Reading a Minibinder Interface on a Bacterial Transporter

A tryptophan on a helix is the landmark of this site on a bacterial transporter. Around it lie a proline-containing loop and several positively charged side chains. The binder is a helical miniprotein of 84 residues.

Target sequence: MTDPLHGVTLQTIVERLADEYGWEGLAQRVPVRCFQYDPSVQSSLKFLRKTPWARARVEALYVDLVTR

Starting binder: SEEEVLNNAIDFMIEFAKQVPKIDDEELKKKSKDFNKFVKQLKKARKEGDLDEIRKLMRDNIKVFNELQDLYEKKLDELEKAQQ

In silico complex, binder last:
Amino acid sequence: MTDPLHGVTLQTIVERLADEYGWEGLAQRVPVRCFQYDPSVQSSLKFLRKTPWARARVEALYVDLVTR
Amino acid sequence: SEEEVLNNAIDFMIEFAKQVPKIDDEELKKKSKDFNKFVKQLKKARKEGDLDEIRKLMRDNIKVFNELQDLYEKKLDELEKAQQ
């Protein structure tokens, strides 16, 4: 099996998680402000690109989603 | 499951507590004291499997957490602008 993050953009990860959980469900699991207040893919990318530790949490949630 | 949601949130809060002190800022240091106590309590409650205590801790400390996050993002934005 290839790495589930291989070839997957951060944008796709956020879009897929928001589709699966909704912004509210995503915020409950990873309670960053950009998922809580006026959430959008664009604002999420802005925050996650500058906070690698938060990005890693989001990526882990995505891996759990696609490997279950 | 609610347990899955709470475990993910606790993992985030533990990691956030490790990241805040990497910014050398006196306002953040002062504001993080109550949050650090909260995270210590969360770790103990999770180790003991005490889901009711986790729920109580989350409820009682949500304001502390939100205020620290707002301050942290403000300080990150200030650092980013200083580097432009």

All structures and binding outcomes here are computed, and only experiments could confirm them.

At the start, binder helix 1 runs along target Gln28 to Val32 and reaches Trp53 and Arg57. Helix 3 meets target Pro31, Arg33, Phe47, Lys50 and Trp53. Mutations always refer to the binder. Each candidate is made from and compared with the current lead, the best design so far, and is discarded unless it improves on it.

How does predicted binding shift, if at all, with Val5Leu/Phe12Leu/Glu15Met/Leu76Phe?

Result: It shifts sharply downward, and no reliable complex emerges. In the lead, binder Phe12 spans target Val30, Pro31, Val32 and Trp53. A smaller leucine may not fill that hydrophobic patch, though the accompanying mutations could also be responsible.

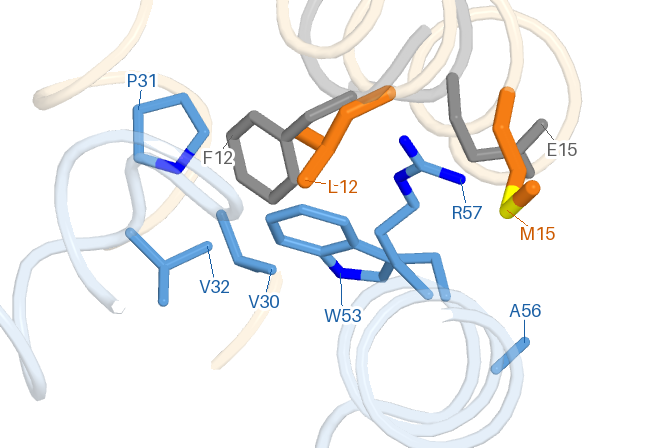
Phe12Leu and Glu15Met near target Pro31, Trp53 and Arg57, with old side chains gray, new ones orange and target residues blue. Here and below, any dashes link polar atoms that lie close in one sampled model; the text counts only contacts that most of the models share.

What is the predicted effect of Gln19Val on binding?

Result: Decline. Valine still lies against target Trp53, as glutamine does, while the distant salt bridge from binder Asp77 to target Lys50 disappears. The short, branched valine may suit helix 1 less well, but the local contacts offer no explanation.

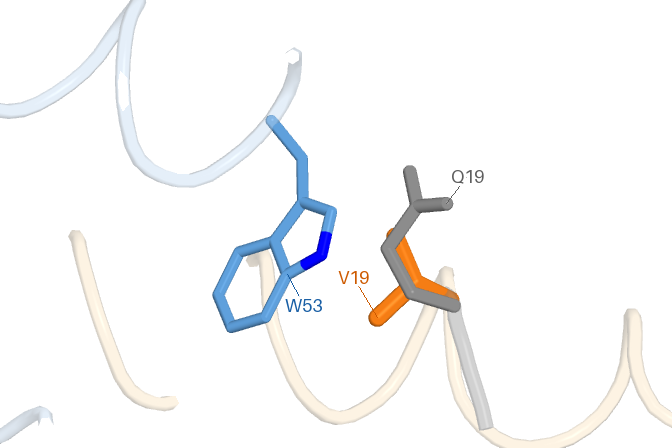
Gln19Val beside target Trp53.

Is modelled binding stronger or weaker with Met13Gln/Phe65Trp/Asn66Gln/Glu73Pro?

Result: Much weaker. Binder Gln13 and Trp65 both engage target Pro31, but Gln66 loses asparagine's hydrogen bond to target Arg33, and Pro73 keeps only the contact with target Phe47. A loosened hold on Arg33 and a proline disturbing helix 3 are both plausible causes.

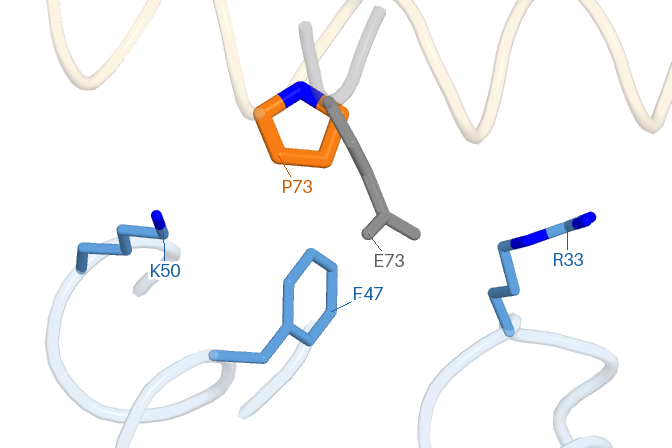
Glu73Pro with target Arg33, Phe47 and Lys50.

Is the target expected to be held less tightly after Asn66His/Asp70Glu/Glu73Ser/Asp77Lys?

Result: Yes, far less tightly, with no dependable placement of the binder. The lead's Asn66, Asp70 and Glu73 surround target Arg33, and its Asp77 pairs with target Lys50. Removing acids and putting lysine opposite lysine probably spoils the charge match.

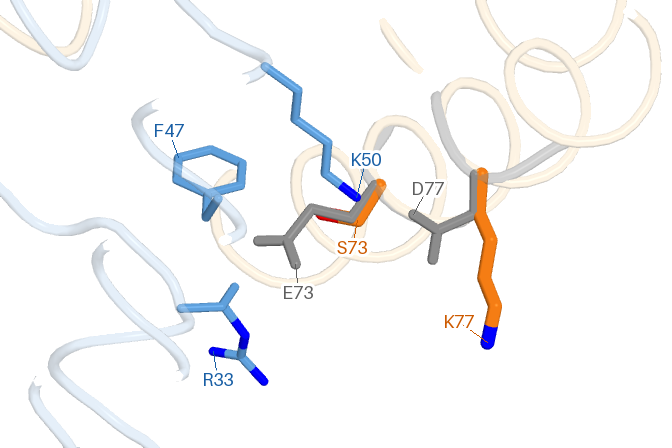
Glu73Ser and Asp77Lys, overlaid on the lead's pose, near target Arg33, Phe47 and Lys50.

Which way, if any, does Gln69Arg/Asp70Glu/Tyr72Asn/Leu76Ala move predicted binding?

Result: Steeply downward, leaving the binder's position uncertain. In the lead, Gln69 hydrogen-bonds to the backbone of target Pro31, and Tyr72 both packs against and hydrogen-bonds to target Trp53. Losing that ring and bringing an arginine close to target Arg33 could each be costly.

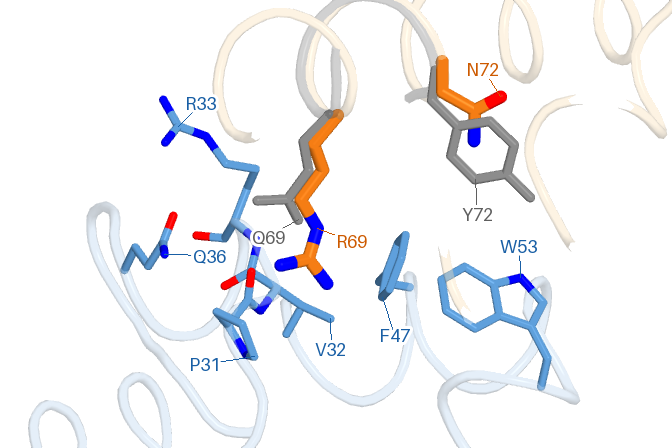
Gln69Arg and Tyr72Asn, overlaid on the lead's pose, near target Pro31, Arg33 and Trp53.

What verdict describes the computed effect of Asp11Gln on binding?

Result: Improvement. The salt bridge to target Arg57 gives way to simple packing, while binder Glu4 gains a bridge to target Arg29. This suggests that the charge at position 11 is dispensable, perhaps because water competes for exposed ion pairs. The candidate becomes the current lead.

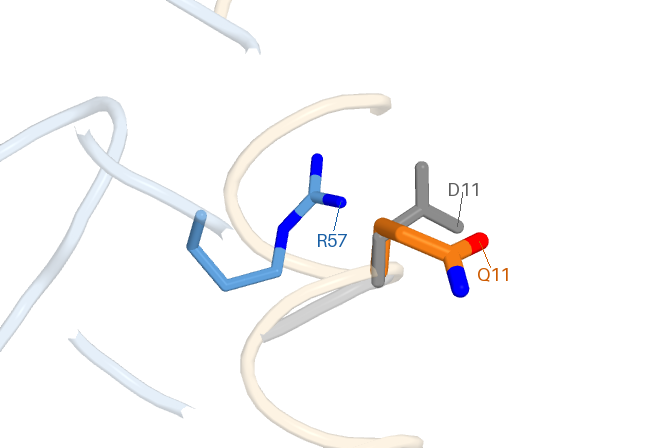
Asp11Gln beside target Arg57.

Does Ala9Thr/Phe16Leu/Gln19Asn/Gln69His make predicted binding stronger or weaker?

Result: Far weaker. Binder Ala9's backbone hydrogen bond with target Arg29 is replaced by one from threonine to the Gln28 backbone. Binder Leu16 and Asn19 still touch target Trp53, but His69 rests on target Val32 without glutamine's bond to Pro31. Binder Asn66 also lets go of target Arg33, so the fit along the loop seems disturbed.

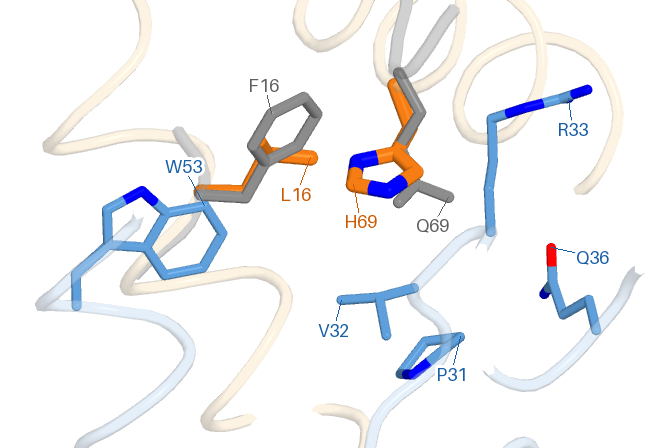
Gln69His and Phe16Leu with target Pro31, Val32, Arg33 and Trp53.

Should we expect a looser hold on the target after Phe16Met/Asp70Arg/Glu73Tyr?

Result: Yes, much looser, and the model finds no convincing arrangement. Binder Phe16's ring is removed from target Trp53, and both acids beside target Arg33 are gone, one replaced by a like charge. Repulsion is a reasonable suspect, though it is not tested alone.

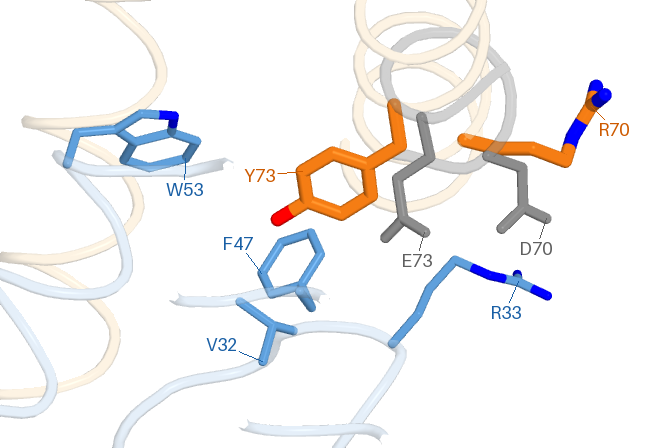
Glu73Tyr and Asp70Arg near target Arg33, Phe47 and Trp53.

What shift, if any, is predicted for binding with Glu15Arg?

Result: A large downward one, with no trustworthy complex from this mutation alone. The lead's Glu15 packs against target Trp53, near Arg57. Arginine can stack well on tryptophan, but here the charge reversal probably clashes with the positive surroundings.

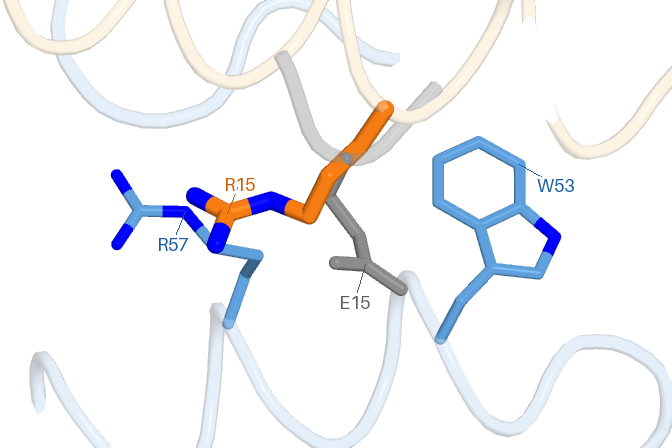
Glu15Arg near target Trp53 and Arg57.

How would you sum up the modelled binding effect of Asn66Gln?

Result: Decline, and a large one. Asparagine hydrogen-bonds to target Arg33 and packs against it, whereas glutamine only grazes target Tyr37. The bridge from binder Glu4 to target Arg29 also goes. One extra methylene apparently misplaces the amide without supplying useful packing in return.

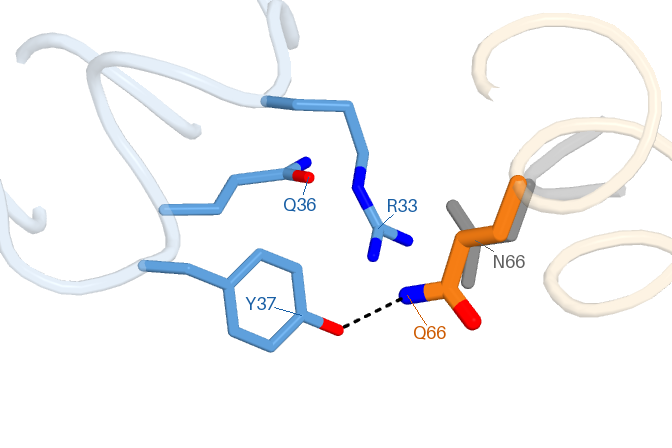
Asn66Gln with target Arg33, Gln36 and Tyr37.

Which word fits predicted binding with Phe65Glu, stronger or weaker?

Result: Weaker. Phenylalanine rests on target Pro31, which glutamate hardly reaches. Binder Met13 picks up contact with that proline, but Glu4 and Gln11 lose their target arginines. Proline's nonpolar ring likely makes a poor neighbor for a carboxylate, even on a positively charged site.

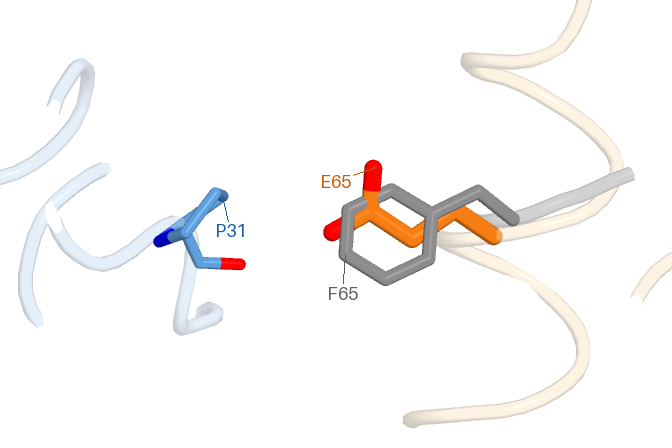
Phe65Glu beside target Pro31.

Is the target predicted to be bound less tightly after Gln11Asp/Phe65His/Asn66Tyr?

Result: No, more tightly. Binder Asp11 restores the salt bridge to target Arg57, His65 hydrogen-bonds to the Pro31 backbone, and Tyr66 trades asparagine's hydrogen bond for packing across Pro31, Arg33, Gln36 and Tyr37. Binder Phe12 extends to target Ala54 and Arg57, although Glu4 and Glu80 lose their bridges. Since aspartate fared worse than glutamine at position 11 earlier, the gain probably comes from the new rings, individually or together. This is now the current lead.

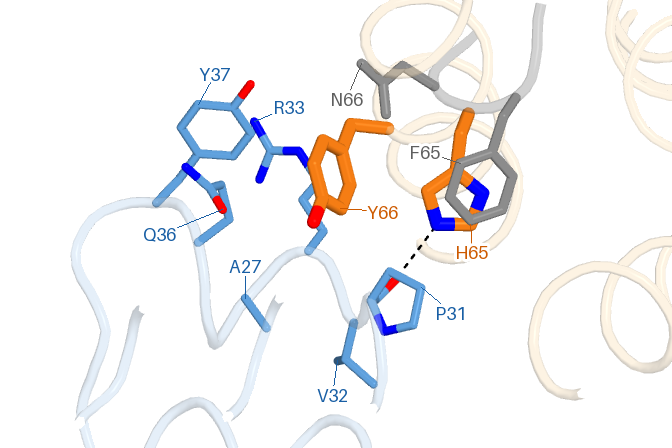
Asn66Tyr and Phe65His with target Pro31, Arg33, Gln36 and Tyr37.

Does computed binding shift with Asp11Ser/Phe16Tyr/Asp70Glu/Glu80Ala?

Result: It stays about level. Binder positions 11 and 70 lose their salt bridges to target Arg57 and Arg33, and Ala80 drops a marginal contact with target Lys50. Binder Tyr16 keeps a ring on target Trp53, while Glu73 takes over the pairing with Arg33, which may compensate. The lead is retained.

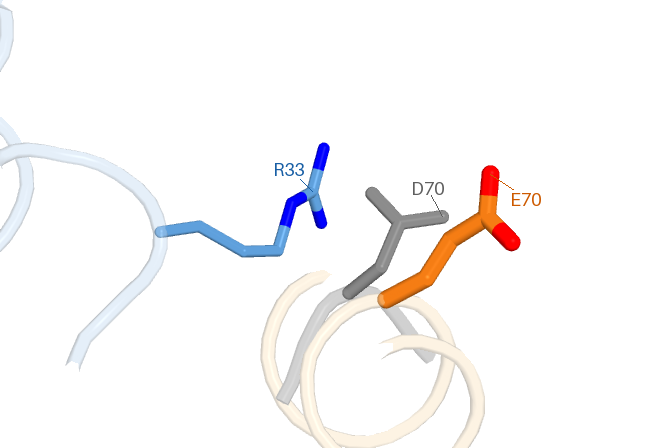
Asp70Glu beside target Arg33.

Which verdict captures the predicted binding effect of Val5Thr/Asn8Leu/Met13Leu/Asp70Val?

Result: Improvement. Binder Thr5 keeps valine's packing on target Gln28 and Arg29 and adds a hydrogen bond to Arg29. Leu8 lies against that arginine, which asparagine only brushes, and Leu13 maintains contact with target Pro31. Val70 packs on target Arg33 while binder Glu73 supplies the salt bridge; Asp11 loses its own to target Arg57. Covering the arginines' hydrocarbon stems while pairing their polar groups may explain the gain. All these mutations pass into the current lead.

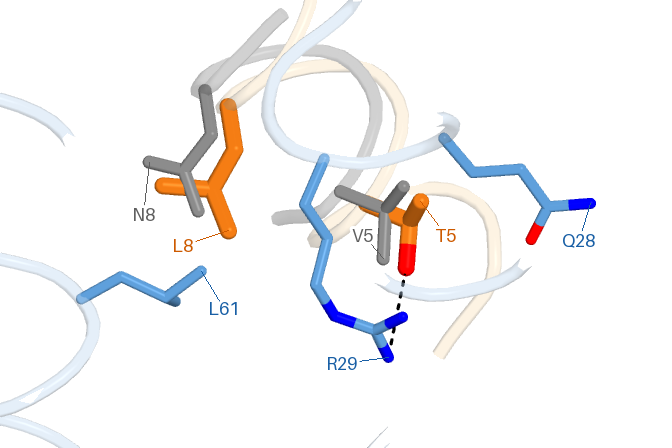
Val5Thr and Asn8Leu with target Gln28, Arg29 and Leu61.

Would predicted binding be stronger or weaker with Thr5Ile/Leu13Lys/Ser32Ala/Leu79Ala?

Result: Weaker. Binder Ile5 preserves the packing but cannot make threonine's hydrogen bond to target Arg29, and Lys13 nearly leaves target Pro31. Binder Ala9 also loses its backbone bond to Arg29. Binder positions 32 and 79 have no lasting target contact before or after, so any effect there is presumably indirect.

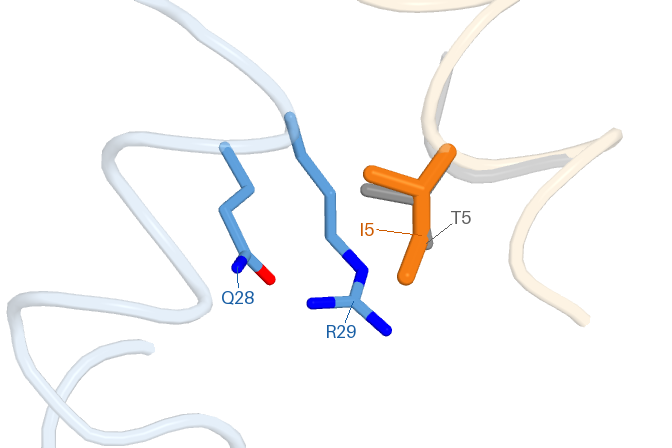
Thr5Ile with target Gln28 and Arg29.

Is the modelled hold on the target looser after Ala9Gln/Leu13Glu/Phe16Met/Asp77Pro?

Result: Yes, far looser. Binder Gln9 engages target Gln28 in place of alanine's contacts with Arg29 and Pro31, and Glu13 scarcely meets Pro31. Binder Met16 still touches target Trp53, but Pro77 gives up the Lys50 salt bridge, and Glu80's is lost too. Crowding at the loop and a distorted helix 3 may both contribute.

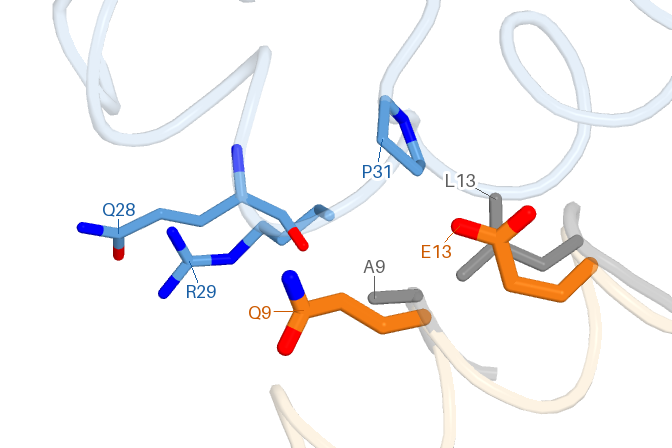
Ala9Gln and Leu13Glu with target Gln28, Arg29 and Pro31.

The best design overall carries Val5Thr/Asn8Leu/Met13Leu/Phe65His/Asn66Tyr/Asp70Val, with position 11 back at aspartate. It is predicted to bind far better than the starting binder, through a confidently modelled interface.

Final binder: SEEETLNLAIDFLIEFAKQVPKIDDEELKKKSKDFNKFVKQLKKARKEGDLDEIRKLMRDNIKVHYELQVLYEKKLDELEKAQQ

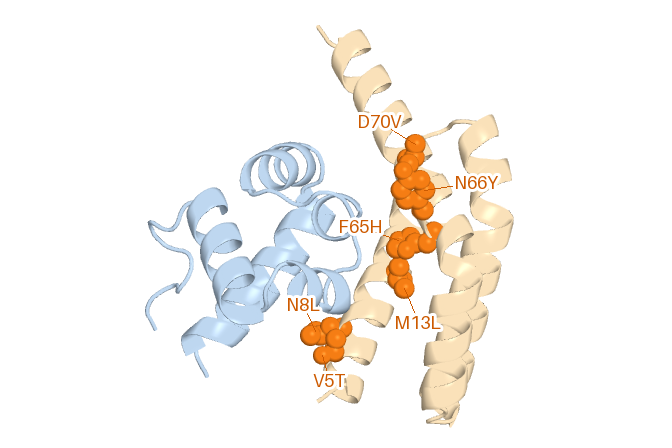
The whole final complex, with the target pale blue, the binder pale orange and side chains that differ from the start as orange spheres.

The predictions favor a nonpolar and aromatic center. Binder Phe12 spans the target's Val30 to Val32 stretch and Trp53, which is also flanked by binder Glu15, Phe16, Gln19 and Tyr72. Target Pro31 is well served by a small Ala9, a nonpolar Leu13 and a ring at 65, with histidine adding a backbone hydrogen bond.

Around that center, the favored designs combine packing with polar partners: binder Thr5 and Leu8 for target Arg29, Tyr66, Gln69, Val70 and Glu73 for target Arg33, and Asp77 and Glu80 for target Lys50. Acids at binder positions 11 and 70 appear optional. Many of these preferences come from grouped mutations and remain tentative.

The clearest predicted penalties are for arginine at binder position 15, glutamine at 66, glutamate at 65 and valine at 19. The grouped results also argue against positive charges facing the target's arginines and lysine, charged side chains against its Pro31, and proline within binder helix 3.